Reading a nanobody interface on ClgR, one replacement at a time

The surface in question is mostly helical: a stretch of polar and charged residues with a few greasy side chains set among them, and acidic and basic groups close together. The target is the transcriptional regulator ClgR, and the binder is a nanobody that covers this surface with its three variable loops, CDR1 to CDR3. The structures and binding effects described here are all computed; none has been measured in a laboratory.

Target, ClgR: MVLVRQEIGDVLRDFRLQKGRTLRQVASKASVALGYLSEVERGQKEASSEILASVAEALDTPISVIMHEVGDRIAVLEGLSTPSVPDSLPDDLVAEFDADMMVR

Starting nanobody, numbered sequentially along the chain: QVQLVETGGGLVQAGGSLRLSCATSGFISRSNVRGWYRQAPGKERELVASIIRSGYTNYADSVKGRFTISRDNAKNTISLEMNSLKPDDTAVYYCNIKIGGPFESENWGQGTQVTVSS

A model of the two together, with the target as the first chain:
């Protein structure tokens, strides 16, 4: 199962870095605790719709752009996350999902 | 320690084209933003283009439609294709990477000169 909160967190962090802003600057402008936003970016907390809207506004980025990027990343994961588990147990290799390969 | 090396700068006539390349070595986390900045004499360094890992790009208004940033994951490089060059594009062009994580960092290349003559 794809963890949507991890992809949202990754996208928020990437847009923050692209805007040249620190975690503290975005947290302050969005009126959220620094530690909370850090956990959201790392996929350890699920942000509410209100928090997502506040962070998007703090990034001067429409929420639709953020969610479109999340959707694109999830679509790549869905194309690459098909399990290669055979109907019978193999004696050797089992394909391992590698997240780094999704960005190539 | 992340190292960035720019290539492809030079002298070109107005209306011409150049392609800059930036090779990256060292540790890079999954969260990274790469870009090109430029600094003309007497001016502050300004963003030209940036690209996040998934390919979402951002451009300065002055270069939209003329410059294209791209990335090559196999070679760990980014490129800036510059078309329809103007004398105002004359500057030192710097490669940049911003790396996310518990201790975020920012790294710069040494820069490559681009000179556009009339």
């Amino acid at each position: 199962m794809v963890l949507v909160r991890q992809e949202i967190g990754d996208v928020l962090r990437d847009f923050r870095l692209q805007k040249g802003r620190t975690l503290r600057q975005v947290a302050s402008k969005a009126s959220v605790a620094l530690g909370y936003l850090s956990e959201v970016e790392r996929g350890q907390k699920e942000a509410s719709s209100e928090i997502l809207a506040s962070v998007a506004e703090a990034l001067d980025t429409p929420i639709s752009v953020i969610m479109h990027e999340v959707g694109d990343r999830i679509a790549v994961l869905e194309g690459l996350s098909t399990p290669s588990v055979p109907d019978s147990l193999p004696d050797d290799l089992v394909a391992e999902f590698d997240a780094d390969m999704m960005v190539r | 320690q992340v190292q960035l090396v720019e290539t492809g700068g030079g002298l070109v006539q107005a209306g011409g084209s150049l392609r800059l390349s930036c090779a990256t070595s060292g540790f890079i986390s999954r969260s990274n933003v790469r870009g090109w900045y430029r600094q003309a004499p007497g001016k502050e360094r300004e963003l030209v283009a940036s690209i996040i890992r998934s390919g979402y790009t951002n451009y300065a208004d002055s270069v939209k439609g003329r410059f294209t940033i791209s990335r090559d994951n196999a070679k760990n490089t980014i490129s800036l294709e510059m078309n329809s060059l103007k004398p105002d594009d004359t500057a030192v062009y710097y490669c940049n990477i911003k790396i996310g994580g518990p201790f975020e960092s920012e790294n710069w290349g040494q820069g490559t000169q681009v000179t556009v003559s009339s």

In the starting model, the nanobody's Val33 and Ile52 lie against target Asp14 and Gln18, with Val33 also reaching target Leu17. Tyr56 packs on target Phe15 and Val65. Charge pairs join Arg30 to target Asp10 and Glu104 to target Arg16. Each design below is compared with the reference, meaning the best design so far.

1. The first design combines Val33Thr, Tyr56His and Glu104Tyr. Val33 packs on target Asp14, Leu17 and Gln18; Tyr56 covers target Phe15 and Val65; Glu104 pairs with target Arg16, though target Glu41 is also near. How would you rate this trio: helps, hurts, or neutral? It hurts, by a large predicted margin, and the reference stays. None of the three new side chains can be placed reliably. Losing the negative charge opposite target Arg16 may contribute, but the replacements came together and the blame can't be divided.

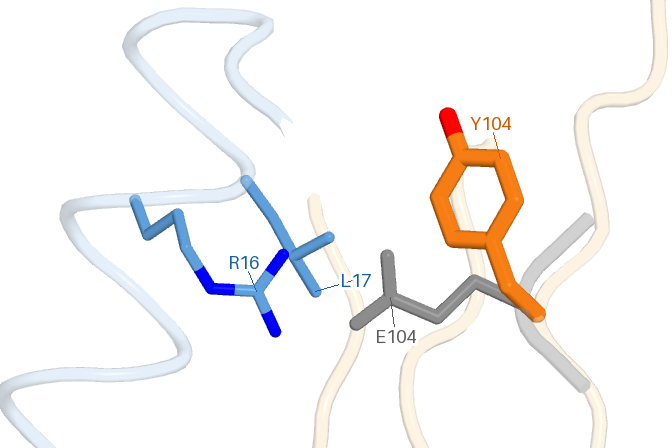
Glu104Tyr laid onto the earlier pose, near target Arg16 and Leu17, with the old side chain gray, the new one orange and the target blue. In every panel, a dashed line is a polar contact in that particular model; some don't hold up in repeat predictions, and the text doesn't count them.

2. Next come Arg53Ser and Phe103Gly. Arg53 lies on target Val103 but close to target Arg73, another positive charge; Phe103 has no lasting contact. How does binding shift, if at all, with this pair? It is predicted to shift upward, clearly, so this design becomes the reference. Ser53 now hydrogen-bonds to target Asp14 and Arg73, while Ser31 gives up its packing on target Arg13. Removing one of two facing positive charges probably helps, although the part played by Phe103Gly is unknown.

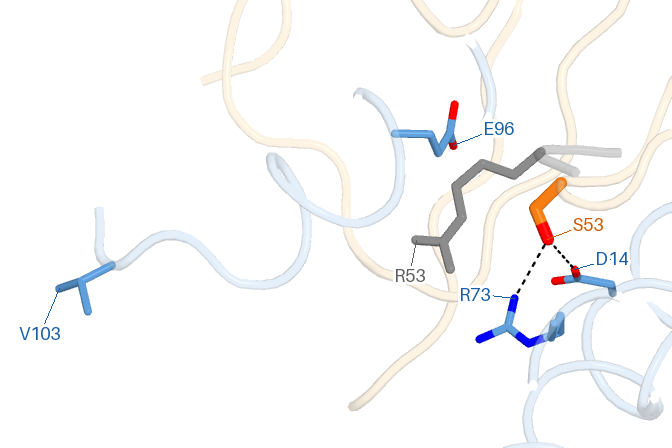
Arg53Ser beside target Asp14, Arg73 and Val103.

3. Arg30Lys is tried alone. In the reference, Arg30 forms salt bridges with target Glu7 and Asp10, and its backbone hydrogen-bonds to target Arg73, whose like charge is close by. Is it true that this replacement would leave binding unaffected? Yes, essentially unaffected, by prediction; the reference is kept. The pose shifts and Lys30 holds only the salt bridge with target Asp10. Keeping a positive charge there may be enough to offset the lost contacts.

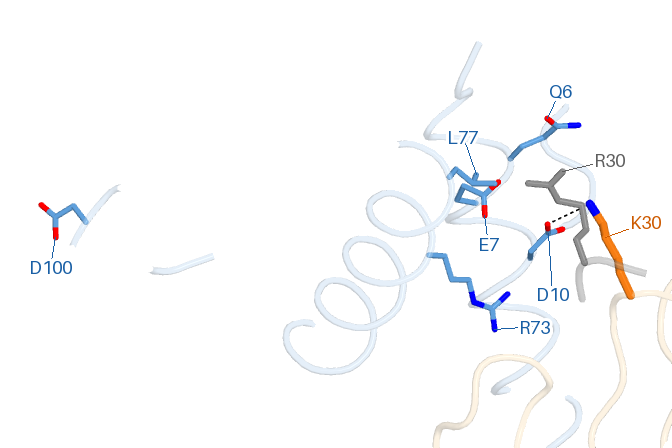
Arg30Lys near target Glu7, Asp10 and Arg73.

4. This design joins Ser29Tyr, Lys98Tyr and Pro102Gly. Only Lys98 has a steady contact beforehand, lying along target Leu17. Is the set expected to be affinity-enhancing or affinity-reducing? Strongly reducing, according to the model, and the reference stands. The new side chains have no dependable placement. Two added aromatic rings may be too bulky, but the contacts cannot show which replacement matters.

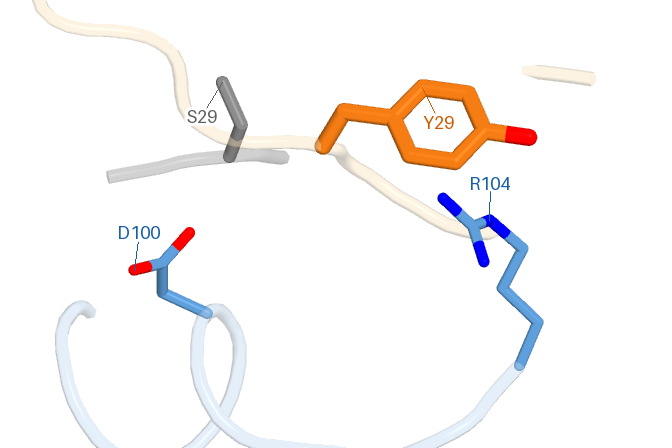
Ser29Tyr laid onto the earlier pose, near target Asp100 and Arg104.

5. Glu104Ala removes a charged side chain and changes nothing else. Glu104 forms a salt bridge with target Arg16 while sitting near the like charge of target Glu41. Say whether this raises binding. It doesn't; it is predicted to lower it greatly, and the reference remains. Ala104 cannot be positioned with any certainty. Since this is a single replacement, the loss points to Glu104 itself: alanine has no charge to offer target Arg16.

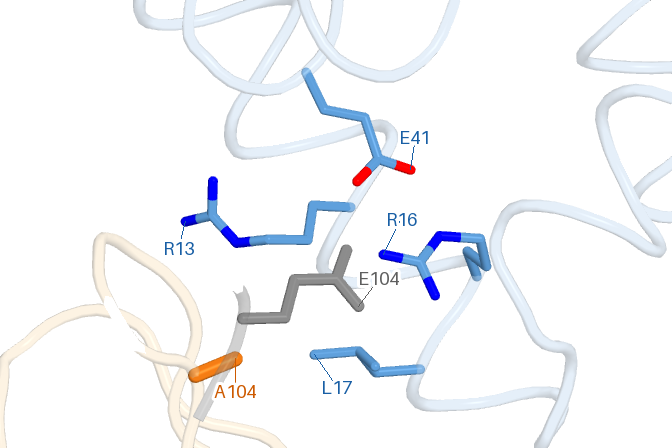
Glu104Ala near target Arg16 and Glu41.

6. Val33Phe puts an aromatic ring where Val33 packs against target Asp14, Leu17 and Gln18. Would you say it helps, hurts, or is neutral? It hurts, and the predicted drop is large; the reference is unchanged. The model offers no reliable position for Phe33. The likeliest reason is size: a ring needs more room than valine, and this spot may not have it.

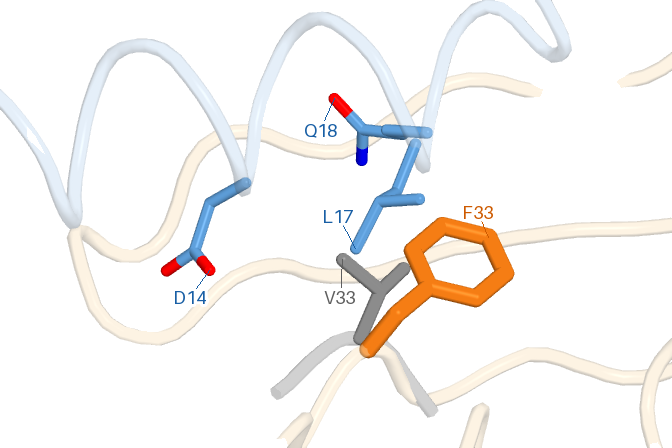
Val33Phe laid onto the earlier pose, facing target Asp14, Leu17 and Gln18.

7. Ile52Ser shortens a side chain that lies across target Asp14, Phe15, Gln18 and Glu69. How might binding shift, if at all? Sharply downward, the model predicts, so the reference holds. Ser52 has no trustworthy place in the result. Serine is smaller and more polar than isoleucine, so it probably cannot replace that broad nonpolar contact.

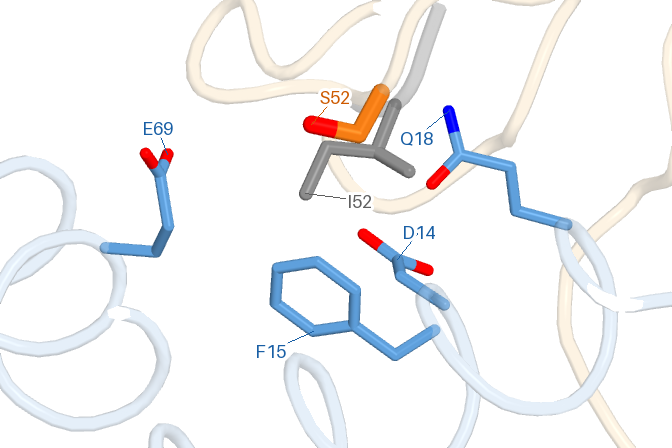
Ile52Ser laid onto the earlier pose, beside target Asp14, Phe15, Gln18 and Glu69.

8. Arg30His, Ser31Ala and Glu104Arg arrive together. Arg30 bridges to target Glu7 and Asp10, Ser31 hydrogen-bonds to target Asp14, and Glu104 pairs with target Arg16. Is it true that binding would be left unaffected? No, it would drop, and heavily by prediction; the reference stays in place. The interface can't be resolved with confidence. Arg104 would set positive against positive at target Arg16, a plausible cause, though the other two changes may add to it.

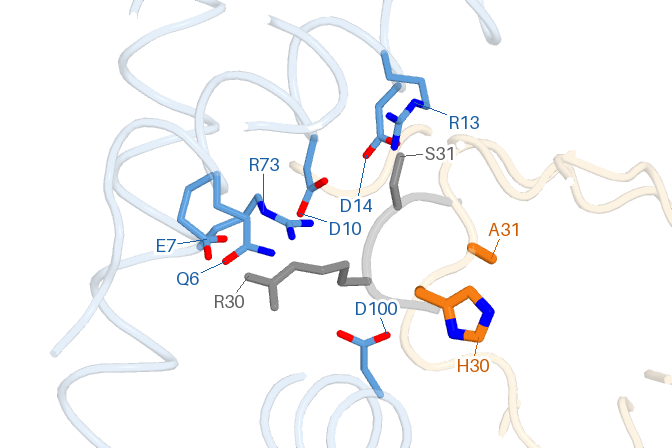
Arg30His and Ser31Ala laid onto the earlier pose, near target Asp10, Arg13 and Asp14.

9. Ser31Asn comes with Gly55Phe. Ser31 hydrogen-bonds to target Asp14; Gly55 only grazes target Glu69. Are these expected to be affinity-enhancing or affinity-reducing? Reducing, with a large predicted loss, and the reference is retained. Neither new side chain settles in a believable position. Both are larger than what they replace, so crowding is possible, but the pair cannot be separated.

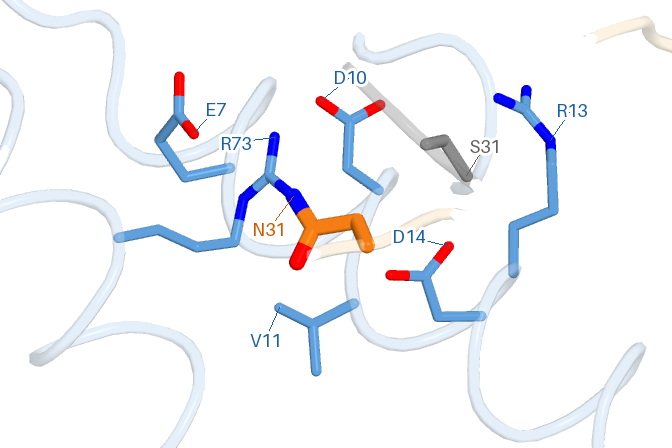
Ser31Asn laid onto the earlier pose, near target Arg13, Asp14 and Arg73.

10. Val33Glu returns to the residue that packs on target Asp14, Leu17 and Gln18, this time adding a negative charge. Does it raise binding? It doesn't; predicted binding falls steeply, and the reference carries on. Glu33 has no clear placement. Its charge would sit near the negative charge of target Asp14 and replace a nonpolar contact, which plausibly makes it a poor fit.

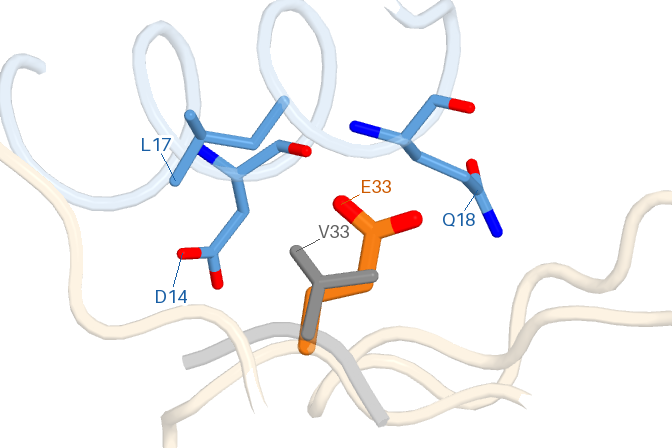
Val33Glu laid onto the earlier pose, facing target Asp14, Leu17 and Gln18.

11. Asn58His changes a CDR2 residue that packs on target Gln18. Does it help, hurt, or do neither? It hurts, again by a wide predicted margin, so the reference is kept. The pose shifts: His58 touches target Gln18 and Lys19, and Leu47 also reaches Lys19. Meanwhile Ser53 loses its hydrogen bond to target Asp14, and Ser50 trades one to Gln18's side chain for one to its backbone. The bulkier ring may force this shift, yet the contacts alone don't account for so large a loss.

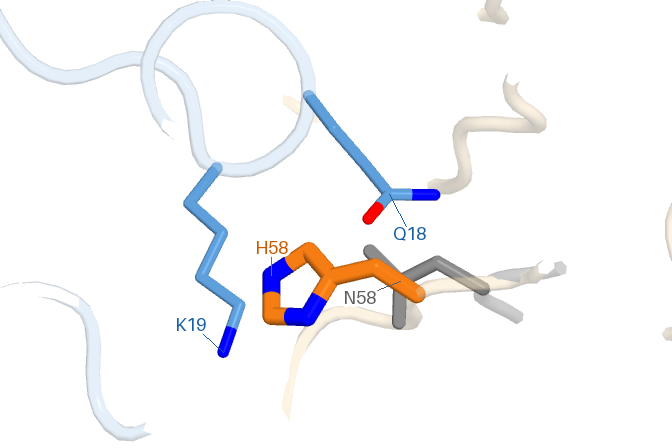
Asn58His beside target Gln18 and Lys19.

12. Phe27Ile swaps one nonpolar CDR1 residue for a smaller one that lacks a ring. Phe27 has no steady contact with the target. How would binding shift, if it does? Upward, by a plain predicted step, and this design becomes the new reference. Ile27 makes no steady contact either, though the pose moves. The contacts do not explain the gain; an indirect effect on the loop is only a possibility.

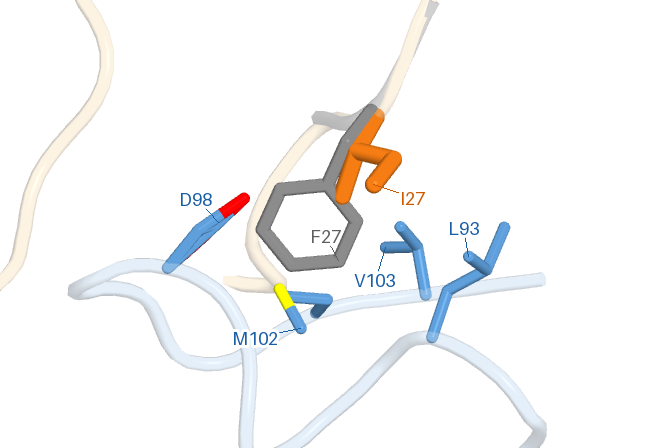
Phe27Ile, with the old binder laid onto the new pose, near target Leu93, Met102 and Val103.

13. Pro102Arg alters a CDR3 residue that has no steady contact with the target. Is it true that binding would be unaffected? No, it would drop, and the predicted fall is large; the reference does not change. Arg102 gains no steady contact, but the pose shifts, and backbone hydrogen bonds from Arg30 to target Arg73, and from Asn32 and Ser53 to target Asp14, are lost. A long charged side chain in place of compact proline may disturb the fit from a distance.

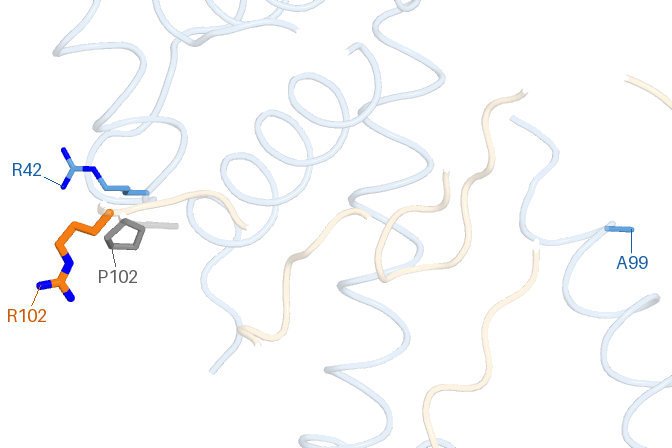
Pro102Arg near target Arg42 and Ala99.

14. Ile28Leu, Ile51Phe and Gly100Ser are made together. Ile28 has no steady contact, Ile51 brushes target Gln18, and Gly100 lies at the edge of target Arg13 and Leu17. Is the expected effect enhancing or reducing? Reducing, and strongly so in the model; the reference survives. No firm position emerges for the new residues. Phe51 and Ser100 both add bulk, a possible source of strain, but the cause can't be assigned.

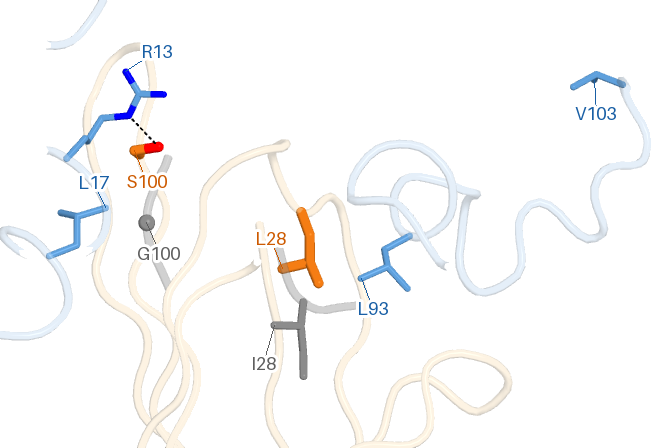
Ile28Leu and Gly100Ser near target Arg13, Leu17, Leu93 and Val103.

15. Here Ile28Leu is joined by Ile51Ser and Gly55Tyr. Ile28 again lacks a steady contact, Ile51 grazes target Gln18, and Gly55 does the same to target Glu69. Say whether the trio raises binding. It doesn't; it lowers it, far below the reference by prediction, and the reference stays. Tyr55 finds target Asp72, and Ser53 hydrogen-bonds to target Glu69, but in the shifted pose Val33 no longer packs on target Leu17. The new contacts may not repay that lost nonpolar one.

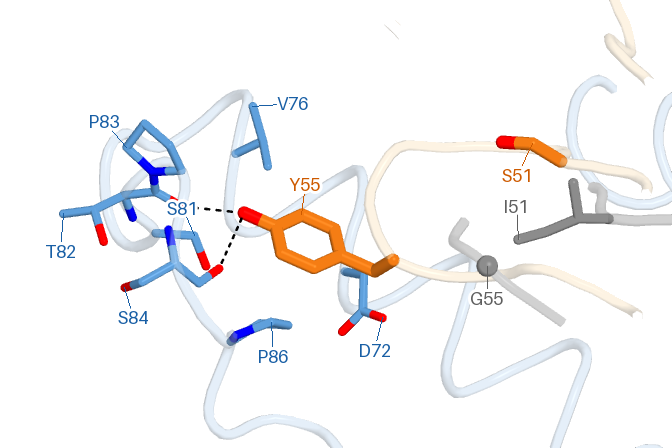
Ile51Ser and Gly55Tyr, with target Asp72 among the residues drawn.

16. Ser53Lys, Tyr56Val and Pro102Trp form the next design. Ser53 hydrogen-bonds to target Asp14 through both side chain and backbone, Tyr56 packs on target Phe15, Val65 and Glu69, and Pro102 has no steady contact. Helps, hurts, or neutral? It hurts, with a large predicted loss, and the reference is not replaced. The new side chains cannot be located securely. Valine lacks the broad ring that covers target Phe15, one likely factor among three inseparable changes.

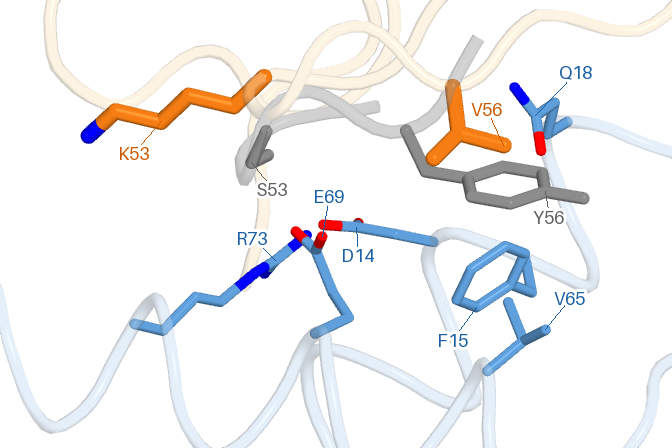
Ser53Lys and Tyr56Val near target Asp14, Phe15, Val65 and Arg73.

17. Arg34Met, Ile52Met and Thr57Asn are combined. Arg34 has no steady contact, Ile52 packs on target Asp14, Phe15, Gln18 and Glu69, and Thr57 just reaches target Gln18. How does binding shift, if at all? Upward, a clear predicted gain, so this design takes over as the reference. In the shifted pose Met52 keeps target Asp14, Phe15 and Gln18, Ser31 hydrogen-bonds to target Arg13, and Lys98 also packs on target Gly20. Some backbone hydrogen bonds disappear, as does the closeness of Arg30 to target Arg73. Methionine is still nonpolar and long enough to cover the site, but the gain belongs to the set.

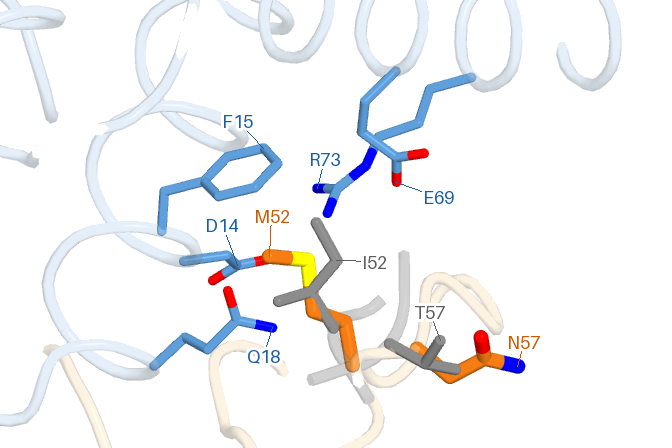
Ile52Met and Thr57Asn near target Asp14, Phe15, Gln18 and Glu69.

This last design is the best overall, with a large predicted improvement over the start and a moderately confident modelled interface. It carries Phe27Ile, Arg34Met, Ile52Met, Arg53Ser, Thr57Asn and Phe103Gly.

Best nanobody: QVQLVETGGGLVQAGGSLRLSCATSGIISRSNVMGWYRQAPGKERELVASIMSSGYNNYADSVKGRFTISRDNAKNTISLEMNSLKPDDTAVYYCNIKIGGPGESENWGQGTQVTVSS

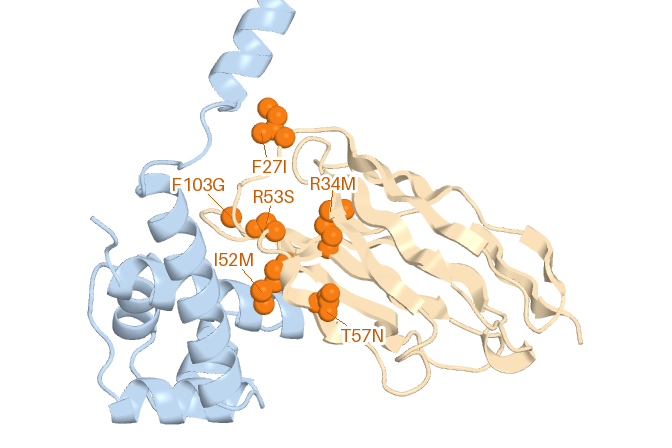
The whole final complex, target pale blue and binder pale orange, with side chains that differ from the start as orange spheres.

What does this target want from a binder? The predictions most clearly favor a negative charge at position 104, facing target Arg16: removing it alone is costly. They favor a compact nonpolar residue at 33, against target Asp14, Leu17 and Gln18, since a large ring and a negative charge each fail there alone. Position 52 needs a nonpolar side chain long enough to span target Asp14, Phe15 and Gln18; isoleucine and methionine both serve, serine does not.

Other lessons are softer. Tyrosine at 56 covers target Phe15 and Val65, and both designs that replace it do badly, but always alongside other changes. Small, polar serine at 53 looks better than a positive charge near target Arg73, with the same caution. Position 30 accepts lysine for arginine, and asparagine at 58 is preferred to histidine.

Avoid bulk at 31 and 55, where the evidence comes only from combined changes, and avoid arginine at 102. That position and 27 carry a further lesson: residues without steady contacts can still change predicted binding, for reasons the contacts don't fully reveal.